# Editing a nanobody against a DUF982 domain-containing protein

The target is a DUF982 domain-containing protein from Rhizobiaceae.

Target sequence: MTTHKTGKWLRAVFVEIEFEEETAVLQIDNTREAAECLSNLWPYDDGIEFLNAVRLCSAAMDGRTDDESARVAFMAAAMEADIAVPIH

Starting nanobody, numbered sequentially along the chain: DVQLVESGGGLVQAGGSLRLSCAASGFTFSDYFMYWGRQAPGKGREWVSGISGGGSTIAYASSVKGRFTISRDNAKNTLYLQMNNLKPEDTALYYCARFTGRSGRRFAYWGQGTQVTVSS

Folding the sequences together gives this model.
Amino acid sequence: MTTHKTGKWLRAVFVEIEFEEETAVLQIDNTREAAECLSNLWPYDDGIEFLNAVRLCSAAMDGRTDDESARVAFMAAAMEADIAVPIH
Amino acid sequence: DVQLVESGGGLVQAGGSLRLSCAASGFTFSDYFMYWGRQAPGKGREWVSGISGGGSTIAYASSVKGRFTISRDNAKNTLYLQMNNLKPEDTALYYCARFTGRSGRRFAYWGQGTQVTVSS
Repeated sequence: MTTHKTGKWLRAVFVEIEFEEETAVLQIDNTREAAECLSNLWPYDDGIEFLNAVRLCSAAMDGRTDDESARVAFMAAAMEADIAVPIH
Repeated sequence: DVQLVESGGGLVQAGGSLRLSCAASGFTFSDYFMYWGRQAPGKGREWVSGISGGGSTIAYASSVKGRFTISRDNAKNTLYLQMNNLKPEDTALYYCARFTGRSGRRFAYWGQGTQVTVSS
């Protein structure tokens, strides 16, 4: 049986989110969690990459594109917002 | 209107355990990232742990990792914090929060908090 998770990614994206006056690093490893992050946790709502990531995550959850396209868009949005955490 | 009501605090000896609850109302609980924060006497607020609306993304502050466990029950609109191996430095007012909004318009809704006091 395939996983019940929608949009599982081969490589996670790590983002820094500010809570109070501290940051937490969140590991995002699927499209559904990325969409929630964009919807609820994103520091800006008007960036070009942010809007593209919202569209592609929605499309991937609808089966209209692949999850890797959503992951790449999410990474670009995180870089645009200056919250992407580099991987080694 | 958004309401968050914490409970489960109290006085406990070092090494002990407590379980905090946060009853949420006034919003679709399962849609929101929730977190616990704390404020010790004479200090600023400190982030403790957070959990995504679906529950699959969880993070902890380094000071509590391995000792505290955040969870949620979306059917009961309740956020939990299981605190084990408590230390005197964990003494604080603990509050749950709903994170909402974006840059320049960010607001967290907080409860009034529940006091945790850890005696040595």

Every structure and effect described here comes from computational prediction of the interface, not from measurement.

1. G55R is predicted to be a large improvement. G55, in the binder's CDR2, has no lasting contact with the target, and the arginine only grazes target E33. The gains appear elsewhere: binder S56 settles against target E33, and the backbones of binder F33 and G54 form hydrogen bonds to target N40 and E36, respectively. Replacing a flexible glycine may steady the loop, and a positive charge may suit this acidic helix. This variant becomes the working design.

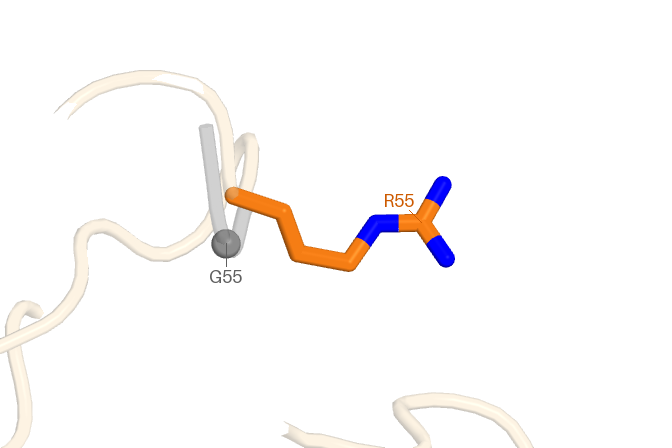
G55R, with no target residue near enough to draw; close-ups show old side chains in gray, new ones in orange and target residues in blue. Only one of the repeated predictions is pictured each time, with dashes for its possible hydrogen bonds; only those that persist from model to model count as bonds in the text.

2. For F33Y, the predicted consequence is much weaker binding. F33, in CDR1, lies against the hydrophobic target residues F19, L26 and L41, while its backbone bonds to target E36 and N40. The variant cannot be placed reliably on the target, so its contacts are unknown. Plausibly, the added hydroxyl is costly to bury among nonpolar side chains. The working design keeps F33.

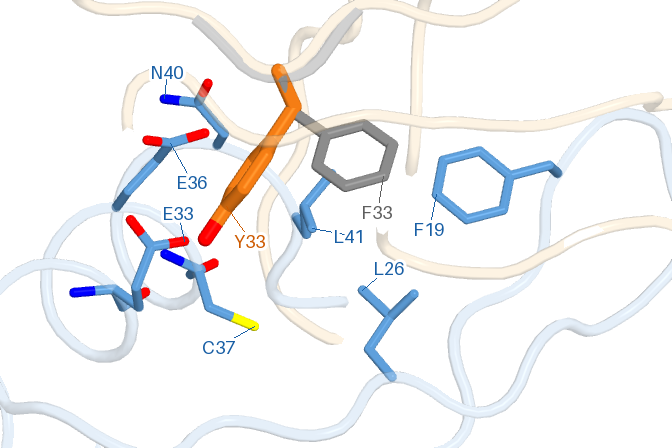
F33Y, laid onto the earlier pose, with target F19, L26, N40 and L41.

3. With S52M and G54Q, modelled binding drops sharply. Both edits fall in CDR2, where S52 forms a hydrogen bond to target E33 and the G54 backbone forms one to target E36. No dependable arrangement emerges for the variant. Methionine lacks serine's hydroxyl, and either larger side chain could crowd the target helix, but their effects cannot be separated. Neither is kept.

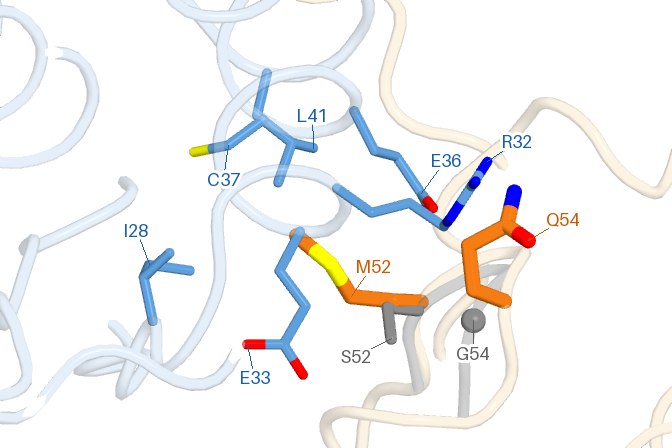
S52M and G54Q beside target R32, E33, E36 and C37.

4. Introducing T57S and G104S is expected to lower binding greatly. In CDR2, T57 rests on target L26 and bonds to target E33, whereas serine bonds to the backbone of target Q27. In CDR3, G104 shares a backbone hydrogen bond with target P43, whereas serine merely brushes target P43 and Y44. Binder S103 also loses its backbone bond to that proline. The cost could come from removing threonine's methyl group, disturbing CDR3, or both. The working design is unchanged.

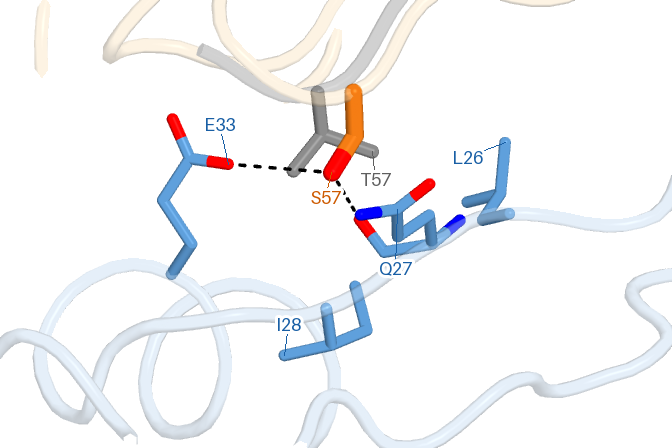
T57S with target L26, Q27, I28 and E33.

5. Following Y35N and F99I, the nanobody is predicted to bind about as tightly as the working design. Y35, in CDR1, covers target F19 and E20 and bonds to the latter, while asparagine scarcely reaches target F19. F99, in CDR3, meets target F19 and L41, while isoleucine only skims target E20 and N40. The salt bridge from binder R45 to target E20 also goes. New contacts from binder A61 and S62 to target E22 may offset these losses. The edits are not carried forward.

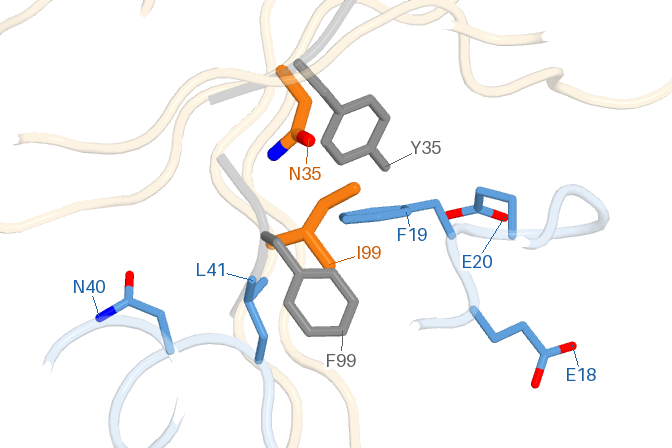
Y35N and F99I with target F19, E20, N40 and L41.

6. R55Y with T57L is likely an improvement, according to the prediction. Position 55 stays at the margin of the CDR2 contact, its tyrosine grazing target E36 where arginine grazes target E33. Leucine gives up threonine's hydrogen bond and its contact with target L26, but lies against target I28, E33 and C37. Binder S52 gains a hydrogen bond to target E36, while binder Y35 loses its bond to target E20. The broader packing may help, though neither edit is tested alone. Both enter the working design.

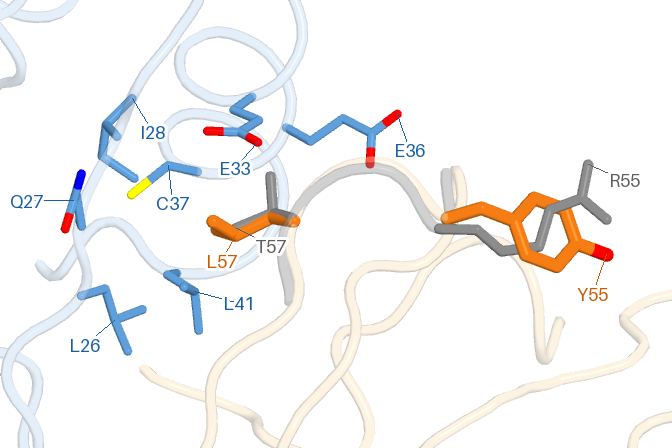
R55Y and T57L, with the old binder laid onto the new pose, near target L26, I28, E33, E36 and C37.

7. In the case of F107Y, predicted binding holds. This CDR3 position makes only glancing contact with target E20, whichever ring it carries. The added hydroxyl seems to find neither a partner nor an obstacle at the edge of the interface. The working design retains F107.

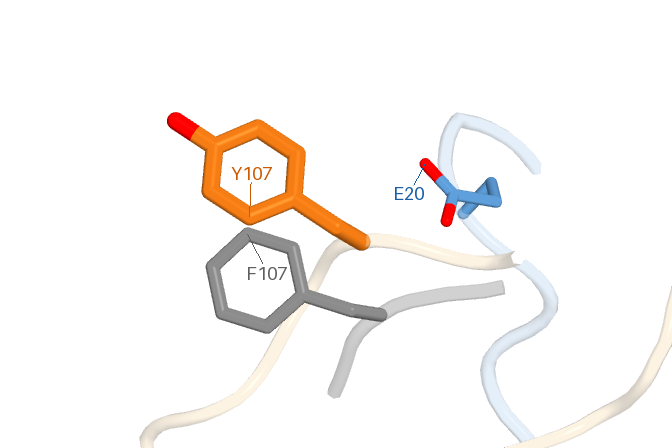
F107Y beside target E20.

8. With Y32L and F99I, computed binding falls steeply. Position 32, in CDR1, just reaches target N40 before and after the edit. In CDR3, F99 spans target I17, F19 and L41, of which the smaller isoleucine keeps only F19. Binder R102 loses a salt bridge to target D45, although binder G104 gains a backbone bond to target P43. Reduced hydrophobic contact may contribute, but F99I is also part of the neutral variant 5, so the accompanying edit or the surrounding design probably matters. Both edits are dropped.

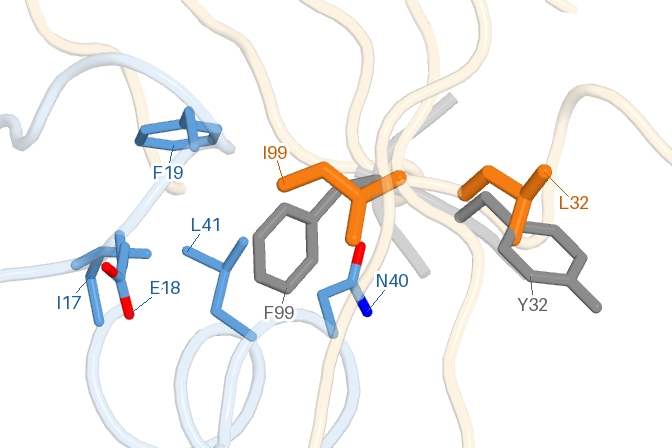
Y32L and F99I with target I17, F19, N40 and L41.

9. Introducing L57T and G101R is expected to raise binding. Threonine returns to CDR2, exchanging leucine's contacts for packing against target L26 and a hydrogen bond to target E33. In CDR3, G101 has no stable contact, whereas arginine bonds to the backbone of target W42 and lies along target D45, whose negative charge should suit it. The binder shifts on the target, and its CDR1 gains contacts, including D31 with target N40 and F33 with target L26. The benefit cannot be assigned to either edit alone, and both join the working design.

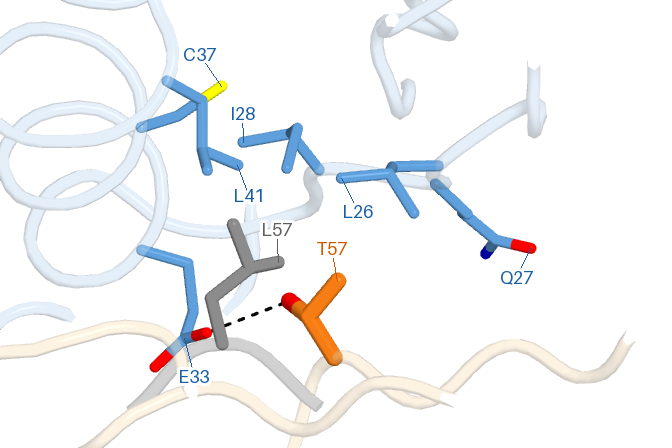
L57T with target L26, I28, E33 and C37.

10. Following T57S and F99Y, the nanobody is predicted to bind less tightly. Serine in CDR2 keeps the bond to target E33 and adds one to the backbone of target Q27, but no longer touches target L26. Tyrosine in CDR3 meets target F19 and L41 just as phenylalanine does. Framework Y95 of the binder also loses contact with target E20. Both edits make the interface more polar beside hydrophobic target residues, which may explain the decline. Neither is adopted.

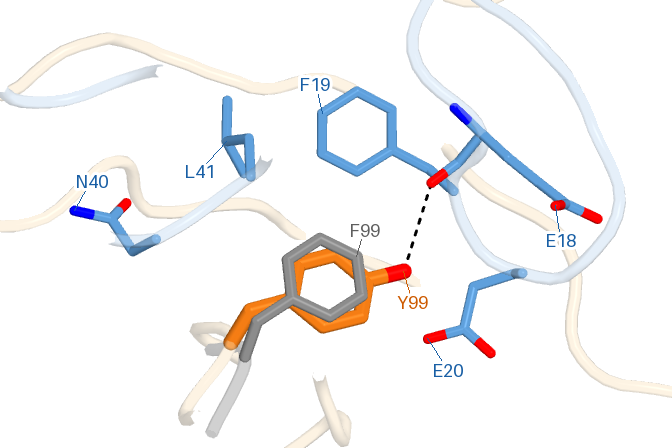
F99Y with target E18, F19, E20 and L41.

11. F33G is predicted to be a severe setback. In the working design, this CDR1 ring contacts target F19, L26, N40 and L41. With glycine, the prediction finds no convincing placement for the binder. Removing the side chain probably leaves a cavity over the hydrophobic patch, and may loosen the backbone that bonds to target E36 and N40. F33 stays.

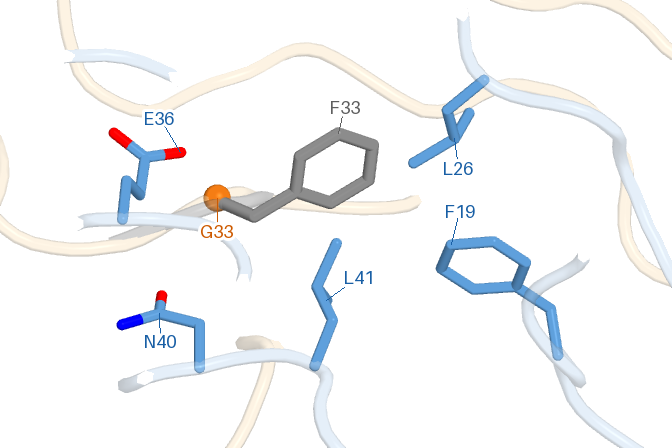
F33G, laid onto the earlier pose, with target F19, L26, E36, N40 and L41.

12. For F33L with R106L, the modelled result is far weaker binding. R106, in CDR3, leans on target L41 and bonds to the backbones of target E18 and L41, which a leucine side chain cannot do. At position 33, leucine remains hydrophobic but lacks the broad, flat ring that covers the patch around target F19. The variant's position on the target is too uncertain to show which loss matters more. The working design stands.

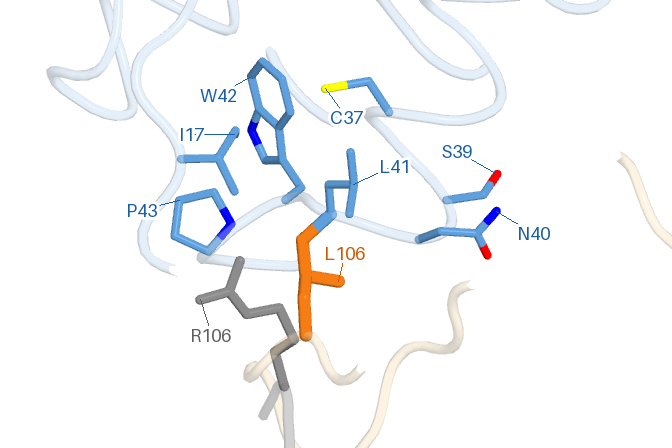
R106L with target I17, N40, L41, W42 and P43.

13. With T57S and R101V, predicted binding drops a long way. Serine again bonds to target Q27 and E33 while letting go of target L26. In CDR3, the short, uncharged valine loses arginine's bond to the backbone of target W42 and makes only light contact with target N40 and D45. The result is consistent with a need for both threonine's methyl group and arginine's reach, without isolating either. Both edits are set aside.

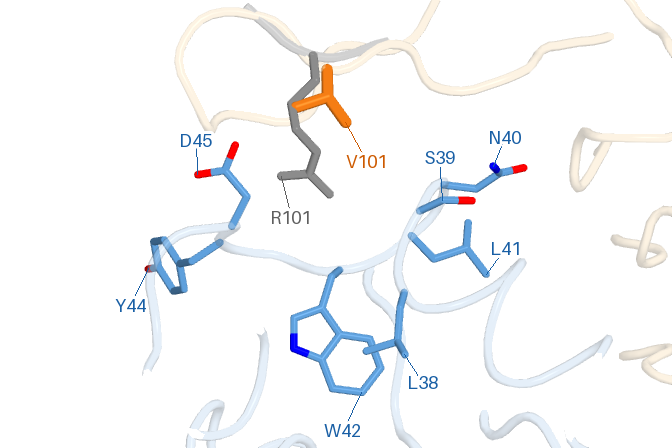
R101V with target N40, W42, Y44 and D45.

14. Introducing D31L and T57K is expected to weaken binding greatly. In CDR1, the D31 backbone bonds to target N40, whereas leucine only brushes target E36 and N40. Lysine in CDR2 forms salt bridges with target D29 and E33. However, binder positions 57 and 33 both lose target L26, and binder S52 loses its bond to target E33. The new charge pairs apparently do not repay the lost packing and hydrogen bonds. Neither edit is retained.

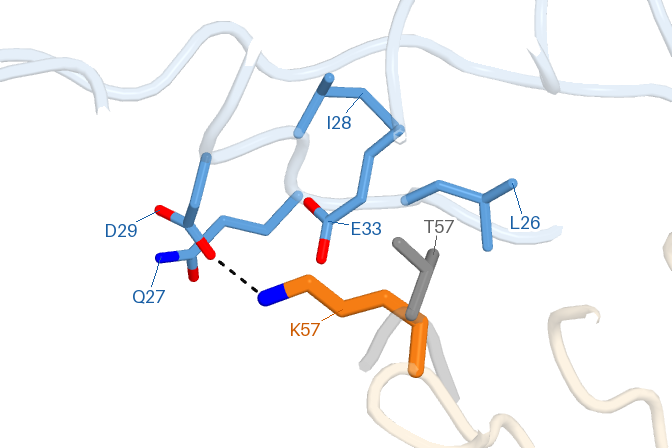
T57K with target L26, I28, D29 and E33.

15. Following F33Y and R106G, the nanobody is predicted to bind much less tightly. Tyrosine in CDR1 still meets target F19 and L41, but loses the other packing and the backbone bonds of F33. Glycine removes the hold of R106 on target E18 and L41, and binder R101 trades its bond to target W42 for bonds to the backbones of target E18 and N40. Since F33Y alone fares badly in variant 2, the separate cost of R106G is uncertain. The working design is unchanged.

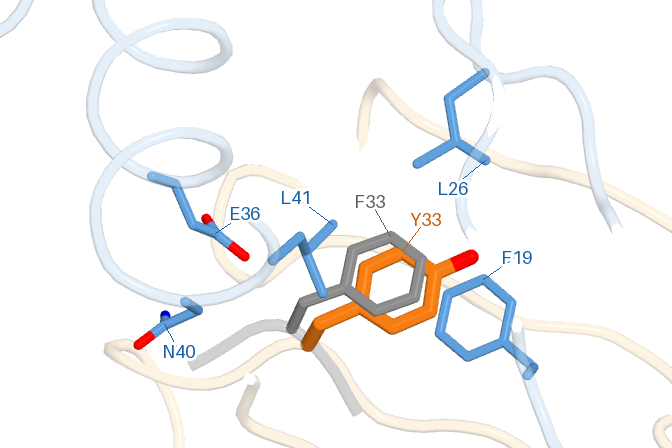
F33Y with target F19, L26, E36, N40 and L41.

16. S30N with G54Q is likely a setback for modelled binding. In CDR1, the S30 backbone bonds to target R32, whereas asparagine only grazes target E36. In CDR2, G54 lightly touches target R32, E33 and E36, and glutamine lies against target R32. That added packing may not make up for the lost hydrogen bond, or the loop may prefer glycine here. Neither edit is kept.

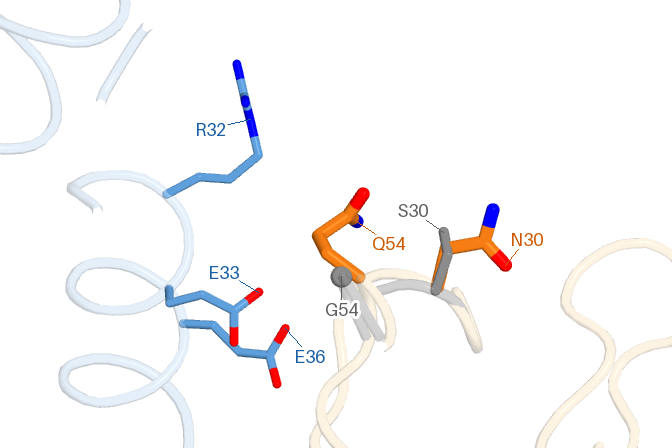
S30N and G54Q with target R32, E33 and E36.

The best design overall is variant 9, which is predicted to bind far better than the starting nanobody and has a confidently modelled interface. Because position 57 returns to threonine, its net edits are G55Y and G101R.

Final sequence: DVQLVESGGGLVQAGGSLRLSCAASGFTFSDYFMYWGRQAPGKGREWVSGISGGYSTIAYASSVKGRFTISRDNAKNTLYLQMNNLKPEDTALYYCARFTRRSGRRFAYWGQGTQVTVSS

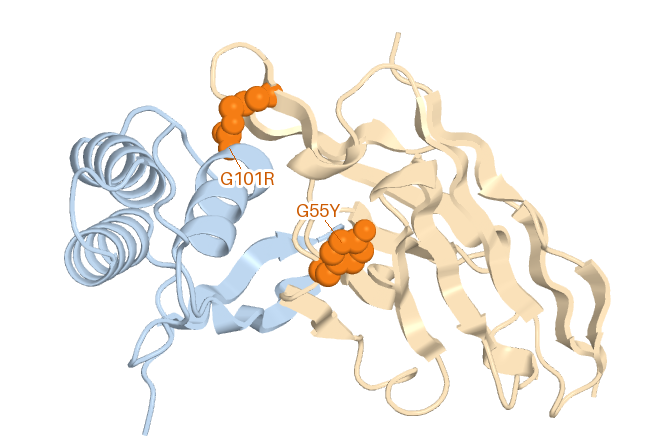
The final complex, with the target in pale blue, the binder in pale orange and side chains that differ from the start as orange spheres.

The predictions favor a binder that covers the target's hydrophobic F19, L26 and L41 with aromatic side chains. Phenylalanine at binder position 33 is the clearest preference, since tyrosine and glycine are each very costly alone. Binder Y35, W47 and F99 complete the cover, although Y35N and F99I are tolerated together in one setting.

Around this patch, the predictions favor hydrogen bonds to the target's acidic side chains and backbone. Binder S52 and T57 engage target E33, the CDR1 backbone holds target R32, E36 and N40, and binder R45 pairs with target E20. Long arginines at binder positions 101 and 106 reach the target backbone at W42, E18 and L41. Position 55 does better with arginine than glycine and carries tyrosine in the best design, despite little direct contact. Position 57 appears to need some nonpolar bulk, as threonine or leucine supplies.

The predictions argue against replacing binder F33. On the less certain evidence of paired edits, they also disfavor serine or lysine at 57, larger side chains at 52 and 54, and removal of R101 or R106. An added hydrogen bond or salt bridge is not expected to guarantee tighter binding when existing packing is lost along with it.